Reading an antibody interface with a Pseudomonas heme-binding protein

Near the end of the target chain, an aspartate places a negative charge on an otherwise largely nonpolar stretch of helix. What should an antibody offer such a surface and the strands beside it? The target is a GlcG/HbpS family heme-binding protein from Pseudomonas, and the binder is an antibody Fv.

Target sequence: MILTQSCLTLDLARHCLNATLQKASELNVRVSIAIVDVGGNLIHMAHMDGAPLQSRDIALNKALTAVGFGISTSQWQSRLERCSTAVQRGLPAQPTIALFGGGEPFRLTSQVIGAIGVSGASEAIDCECALAAIARATELLDLEQ

Starting design: VH: QVQLQESGPGLVKPSETLSLTCTVSGFTDKGVDDHWVRQAPGKGLEWLGVINRQGDTNYNTPFTSRLTISVDTSKNQFSLKLSSVTAADTAVYYCARQNRTAIKHWGQGTLVTVSS VL: EIVLTQSPDFQSVTPKEKVTITCRASQSVLFYLHWYQQKPDQSPKLLIKHATTLHSGIPSRFSGSGSGTDFTLTINSLEAEDAATYYCQQENDFPWTFGQGTKLEIK

Predicted starting complex, target first:
């Protein structure tokens, strides 16, 4: 039995990471960026000079969280409010989970094909940087039609 | 060019099941999502649900107990069943197809009236 | 559920004028917002995808802007054939939702 899935390629990830780096420079921040495929494998990354050391792992965790649950990590504050107390306490404690903004899934139609995670600035700025990648991916995927 | 056409009974009695089929013709890409959307007379658009080519579905919350969407890839068709209908289910029903971005292709719509 | 609120519900407009329609989301939908046009007795037609991208074949007088929670559809020089109802729609989180619609009529 075989599962076939669409995956983000390195070529697309390269374009998206460059868009995020450009946004971070425009906002005068230094961030770590991680892009994972649908299986959660890291396929592209950057750590800007002077970005906080911890941002590397946090960016990866945001990407893994986004691809794994298929939603923006910025939505977890409200989503946790609808969960049991056991989940509210237990889910944030799991390795590789980051339940705050800066992680965004890449989509083709309704299907998640990978994700980006950004960390190193404020939550709002991390989100802006990640959304630059989503915008770039959307533009490029639309042209392939 | 992709074309979608709804078919099914235009009149359904209360408490029965509303059943519609969308037939897709023309060239179709793989990796499409197929949607049902309805519009009550004089009202706005209401999303009912979506199905992908693997048969995975997602339904709008009020319909989760009554709605079934299915796909028949060999006939290039997808279908809607809405059980236990009432007069509130009277609407024009659209089938629609999304490939890559946003819904691009819509059927012409079919009016289904729920009346005794 | 993400609620999309359009403004205005209705507007009577004169040809050649600039028209703006807003759509406000109850929570962020990022860029996953689309605009549709529906003329009387017709199916909806895609105008703008992902907030700002004009769908092919749509006249350049239409444009979209915004991200997050606040979005705007603009018709720069209204034509008579633009009399229709306009809907925003989000695909950021299930269930997918439409705004209530904005009806434009020609004076």

The structures here are computed rather than measured, so read every effect on binding as a prediction. Numbering is sequential along each chain. Binder residues are marked heavy or light, and all others belong to the target. Each variant is built on the running best and compared with it.

1. What does light D93→N do in CDR-L3, given a starting design with no reliable placement on the target? Prediction: The modelled interface improves, and this variant becomes the running best. Light N93 hydrogen-bonds to Q75. A neutral amide can both donate and accept hydrogen bonds, which probably suits this glutamine better than a carboxylate does.

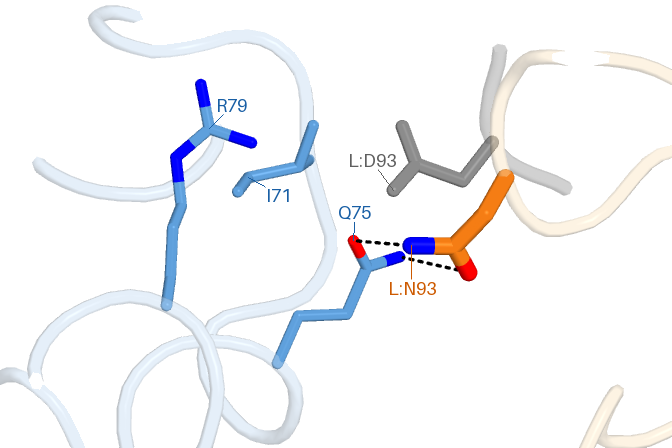
Light D93→N is shown with the old side chain in gray, the new one in orange and target residues I71, Q75 and R79 in blue. Dashes in these pictures mark polar contacts in a single prediction; the text follows the consensus of the predictions, so the two can differ.

2. Light Y32 in CDR-L1 only grazes P105, R107 and I134. What happens when light Y32→F removes its hydroxyl? Prediction: Computed binding goes down, so tyrosine stays. The antibody can no longer be placed reliably. The hydroxyl seems to matter, although those faint contacts do not show why.

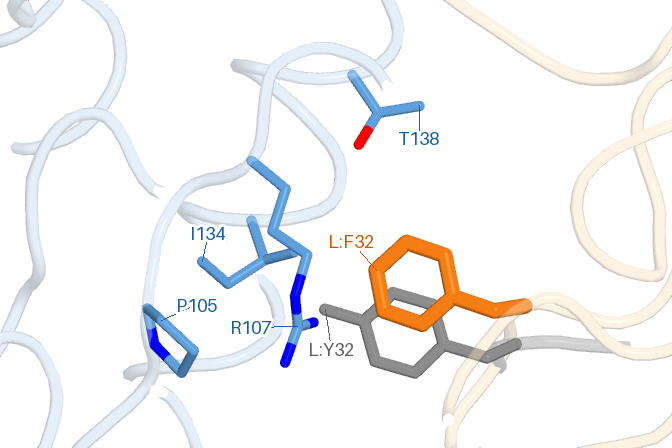
Light Y32→F appears beside target P105, R107, I134 and T138.

3. Heavy D29 in CDR-H1 brushes Q145. Does removing its charge with heavy D29→T matter? Prediction: The replacement is expected to be harmless, but brings no gain and is not kept. Threonine finds no lasting contact. Elsewhere, heavy R100 gains a salt bridge to E144 while light K49 loses one to D142, perhaps an even trade.

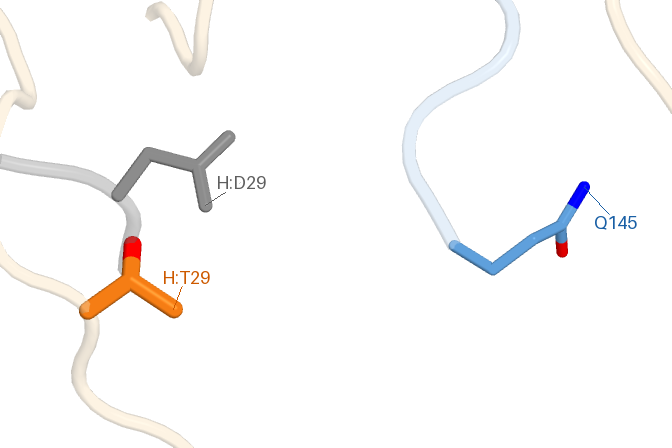
Heavy D29→T is drawn with target Q145.

4. Light E91 in CDR-L3 hydrogen-bonds through its backbone to R107. What comes of shortening the acid with light E91→D? Prediction: Computed binding goes up, and the replacement is carried forward. The backbone bond persists, and heavy R100 gains a salt bridge to E144. That bridge also appears in variant 3, so it may not explain the gain; the shorter acid may simply fit better beside R107.

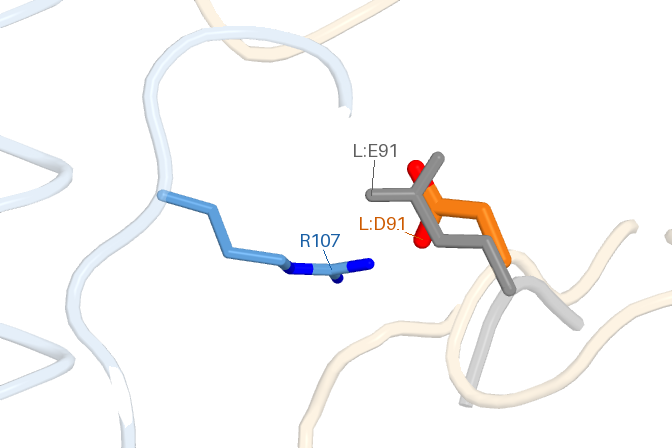
Light E91→D is shown next to target R107.

5. Light F31 rests against L131, I134 and A135, light Y32 leans on R107, and light N92 skims Q75 and R107. How does light F31→Y + light Y32→Q + light N92→Q fare? Prediction: The modelled interface deteriorates sharply, and the running best stands. No dependable binding position emerges. Adding a hydroxyl by the nonpolar helix or taking a ring from R107 could be costly, but the effects cannot be separated.

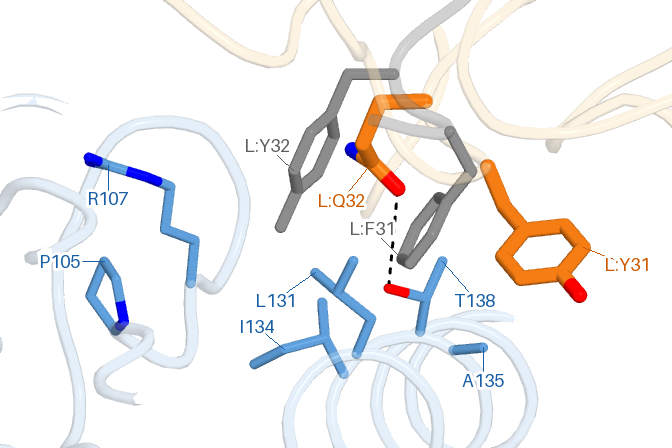
Light F31→Y + light Y32→Q appears with target P105, R107, L131, I134, A135 and T138.

6. In CDR-H1, heavy D29 grazes E144 and Q145, while heavy D33 touches T109 and hydrogen-bonds to the side chain and backbone of S110. With light F31 on the helix, what follows from heavy D29→Q + heavy D33→L + light F31→T? Prediction: The set is predicted to be very harmful and is dropped. Placement becomes uncertain, plausibly because leucine cannot make the serine bonds and threonine covers less helix than a ring.

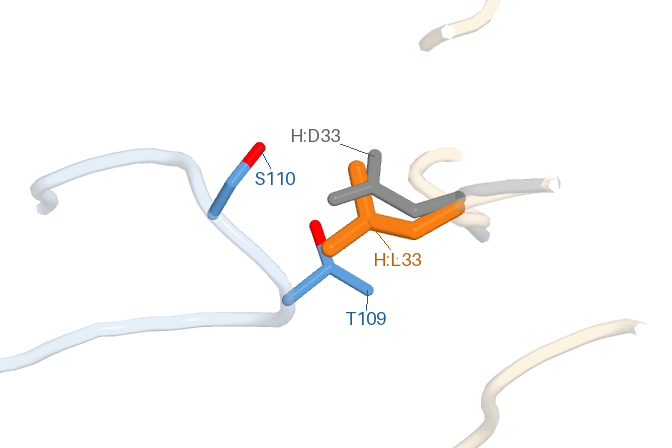
Heavy D33→L is shown near target T109 and S110, with the variant laid onto the earlier design's pose.

7. Heavy D33 holds S110, heavy N52 in CDR-H2 has no consistent partner, and light Y32 lies against R107. What about heavy D33→S + heavy N52→L + light Y32→F? Prediction: Computed binding goes down steeply, and none is kept. The model finds no convincing arrangement. Light Y32→F is unfavorable alone in variant 2, and serine may be too short to preserve the S110 bonds.

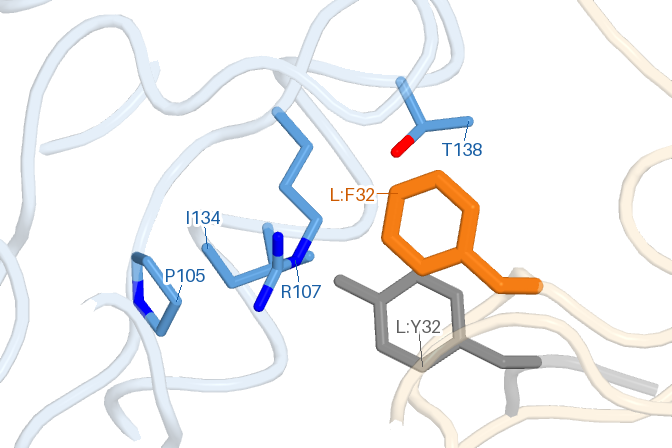
Light Y32→F is drawn among target P105, R107, I134 and T138.

8. Heavy T101 in CDR-H3 sits against T138 and D142, hydrogen-bonding to the latter. What does a positive charge do here, through heavy T101→R? Prediction: The modelled interface deteriorates badly, so threonine remains. No trustworthy complex results. Despite the nearby acid, arginine is probably too large for a position so close to the helix.

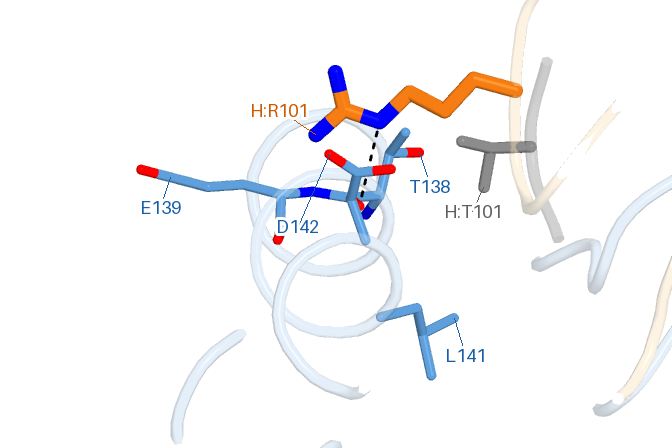
Heavy T101→R appears by target T138, E139, L141 and D142.

9. Light F31 in CDR-L1 covers L131, I134 and A135. How does this patch respond to light F31→R? Prediction: The replacement is expected to be very harmful and is set aside. The antibody loses its defined position, likely because a flexible, charged side chain is a poor substitute for a ring on three nonpolar residues.

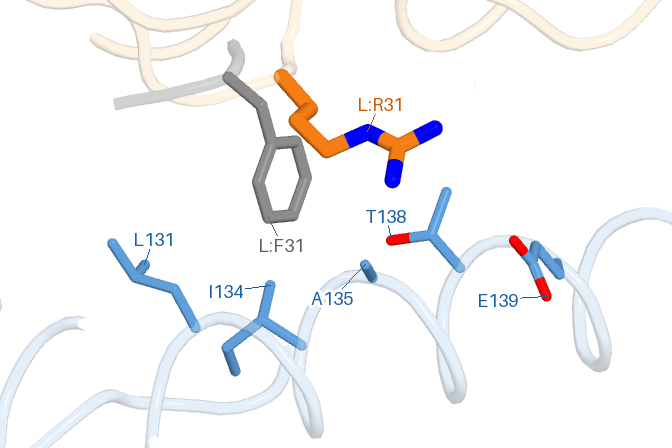
Light F31→R is shown with target L131, I134, A135, T138 and E139.

10. Next door, light L30 touches L131. What does a larger, aromatic side chain bring in light L30→Y? Prediction: Computed binding goes down, and leucine stays. Tyrosine still meets L131, but the bond from light N93 to Q75 disappears, suggesting that the extra bulk disturbs this neighboring contact.

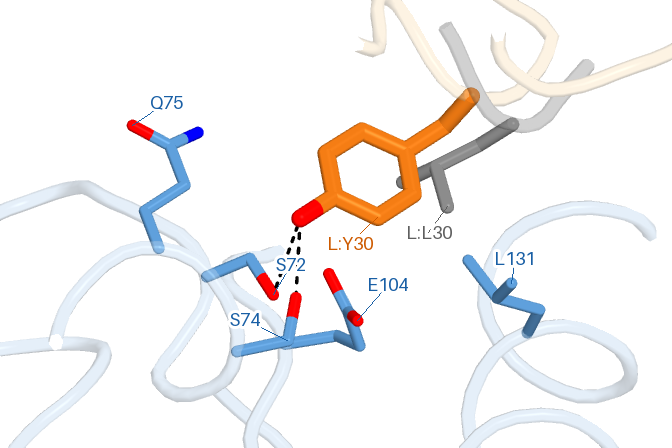
Light L30→Y is drawn near target S72, S74, Q75, E104 and L131.

11. Heavy D33, heavy T101 and light N93 hydrogen-bond to S110, D142 and Q75, respectively. Can histidine serve these partners, in heavy D33→H + heavy T101→H + light N93→H? Prediction: The modelled interface deteriorates greatly, leaving the running best unchanged. No reliable placement remains. Histidine can form hydrogen bonds, but its ring may not fit one or more of these sites.

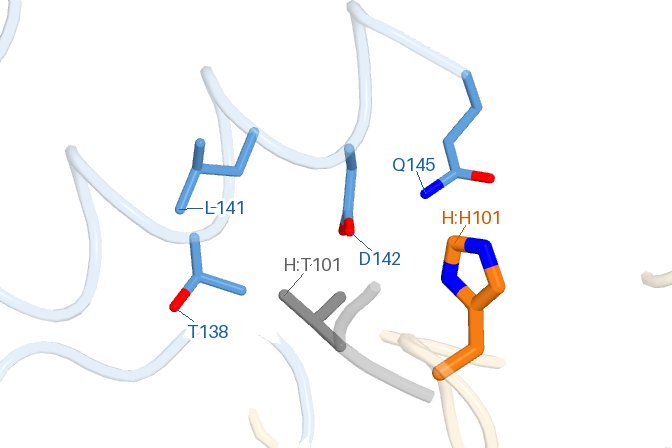
Heavy T101→H appears alongside target T138, L141, D142 and Q145.

12. D142 takes a hydrogen bond from heavy T101 and a salt bridge from heavy K104, also in CDR-H3, while light N92 brushes Q75 and R107. Where does heavy T101→R + heavy K104→H + light N92→D lead? Prediction: This combination is predicted to be strongly harmful and is discarded. Its binding position is unresolved. The arginine could suffice, as variant 8 shows, so the other replacements cannot be judged.

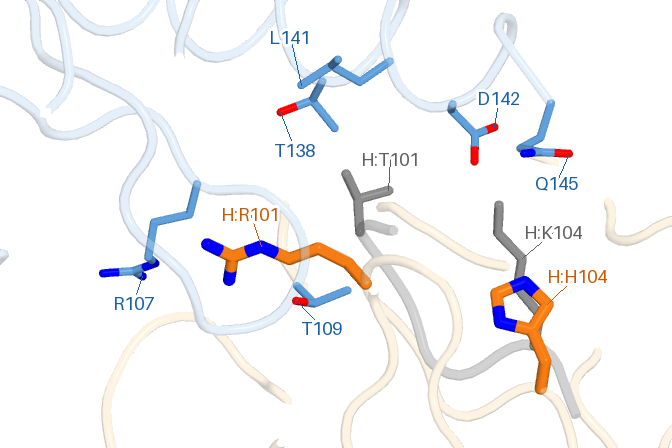
Heavy T101→R + heavy K104→H is shown with target R107, T109, T138, L141, D142 and Q145.

13. Heavy Q98 in CDR-H3 lies against T109. What if heavy Q98→L makes it nonpolar? Prediction: The replacement is expected to be helpful and joins the running best. Leucine keeps the T109 contact, heavy R100 now presses against D142, and the backbone of light N92 hydrogen-bonds to R107. Leucine may suit the methyl group of T109 and help settle the loops.

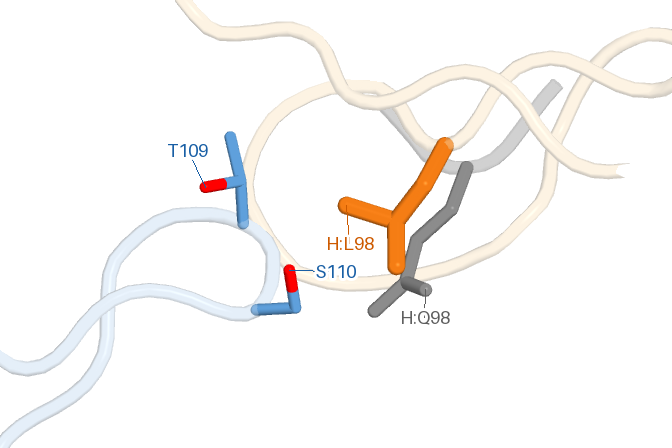
Heavy Q98→L is drawn beside target T109 and S110.

14. Heavy T101 now touches T138 and hydrogen-bonds to D142. What is the effect of heavy T101→V, which swaps hydroxyl for methyl? Prediction: Computed binding holds about level, and threonine is retained. Valine contacts T138 and D142 without the hydrogen bond, while R107 gains a salt bridge to light D91 and loses its bond to light N92. Taken with the arginine result, this suggests that compact size matters more than the hydroxyl.

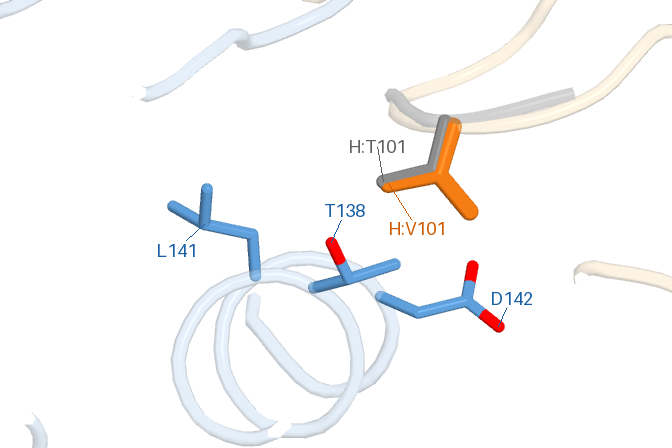
Heavy T101→V appears with target T138, L141 and D142.

15. Heavy G31 in CDR-H1 skims T109, heavy Q54 in CDR-H2 hydrogen-bonds to the T4 backbone, and heavy N99 in CDR-H3 grazes D142. How does heavy G31→Y + heavy Q54→N + heavy N99→Y fare? Prediction: The modelled interface improves, and all three are adopted. Heavy Y31 meets L108, heavy Y99 rests on E144, and heavy N54 keeps the T4 bond while touching L3. Heavy T101 also reaches L141 and light F31 reaches T138, though heavy D33 leaves T109. Broader packing is the likely reason, but no single replacement can take the credit.

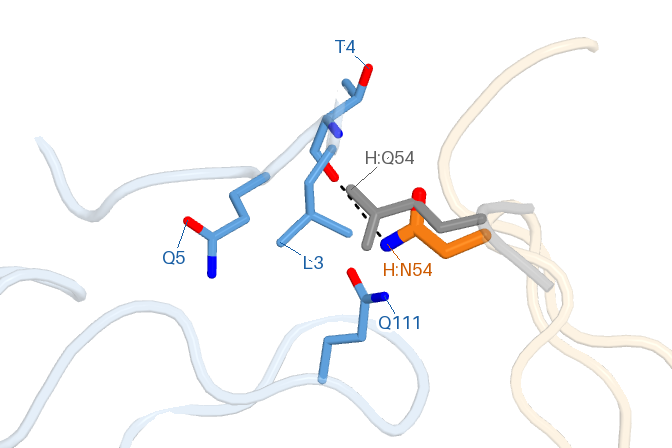
Heavy Q54→N is shown near target L3, T4, Q5 and Q111.

16. Heavy Y31 rests on L108. Does losing its hydroxyl through heavy Y31→F make a difference? Prediction: The replacement is predicted to be harmless, with no clear advantage, so tyrosine stays. Phenylalanine keeps the L108 contact, and light Y32 gains one with I134. The ring appears to be what L108 needs.

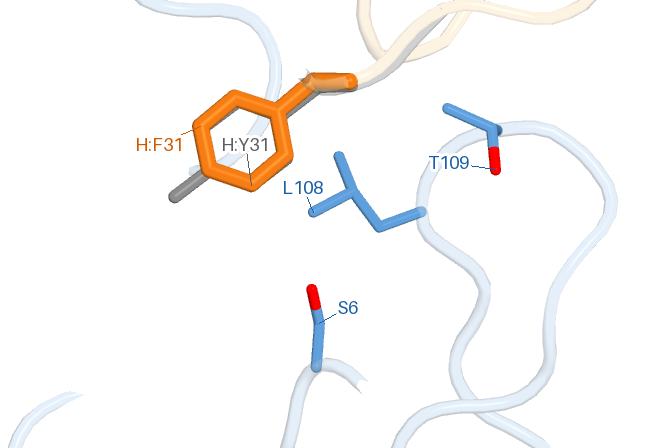
Heavy Y31→F is drawn with target S6, L108 and T109.

17. Heavy D33 hydrogen-bonds to both the backbone and side chain of S110. What comes of lengthening it with heavy D33→E? Prediction: The modelled interface is about as good as before, and aspartate is kept. Glutamate preserves both bonds, adds one to T109 and lies against both residues. Heavy N54, however, loses L3 and T4, which may cancel the gain.

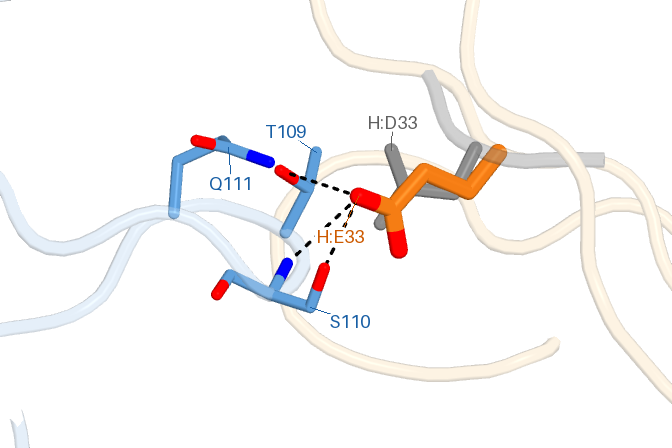
Heavy D33→E appears beside target T109, S110 and Q111.

The overall best is variant 15, which carries light D93→N + light E91→D + heavy Q98→L + heavy G31→Y + heavy Q54→N + heavy N99→Y. Its predicted binding is far better than that of the start, and its interface is modelled with confidence.

Final design: VH: QVQLQESGPGLVKPSETLSLTCTVSGFTDKYVDDHWVRQAPGKGLEWLGVINRNGDTNYNTPFTSRLTISVDTSKNQFSLKLSSVTAADTAVYYCARLYRTAIKHWGQGTLVTVSS VL: EIVLTQSPDFQSVTPKEKVTITCRASQSVLFYLHWYQQKPDQSPKLLIKHATTLHSGIPSRFSGSGSGTDFTLTINSLEAEDAATYYCQQDNNFPWTFGQGTKLEIK

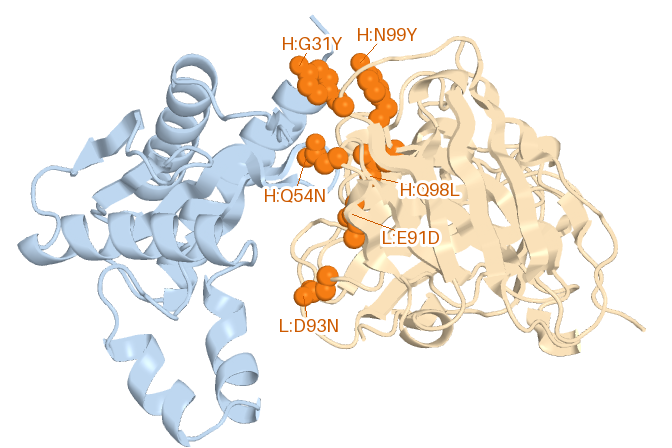
The whole final complex shows the target in pale blue, the binder in pale orange and the side chains that differ from the start as orange spheres.

So what does this target want? On the helix, the predictions favor nonpolar cover: phenylalanine at light 31 over L131, I134, A135 and T138, with leucine beside it at light 30. Around D142 they favor a compact threonine or valine at heavy 101, with salt bridges supplied by heavy K104 and light K49.

Along the neighboring strand and loop, they favor light Y32 and light D91 at R107, leucine at heavy 98 against T109, and either acid at heavy 33 for S110. Heavy R100 spans both surfaces, pairing its backbone with T109 and bonding to the backbone of L141. At the edges, a neutral amide at light 93 suits Q75. A ring at heavy 31, asparagine at heavy 54 and tyrosine at heavy 99 are supported as a group.

The predictions argue against arginine at heavy 101 or light 31, tyrosine at light 30, and removing the hydroxyl of light Y32. Even beside the target's aspartate, a side chain apparently has to fit before its charge can help.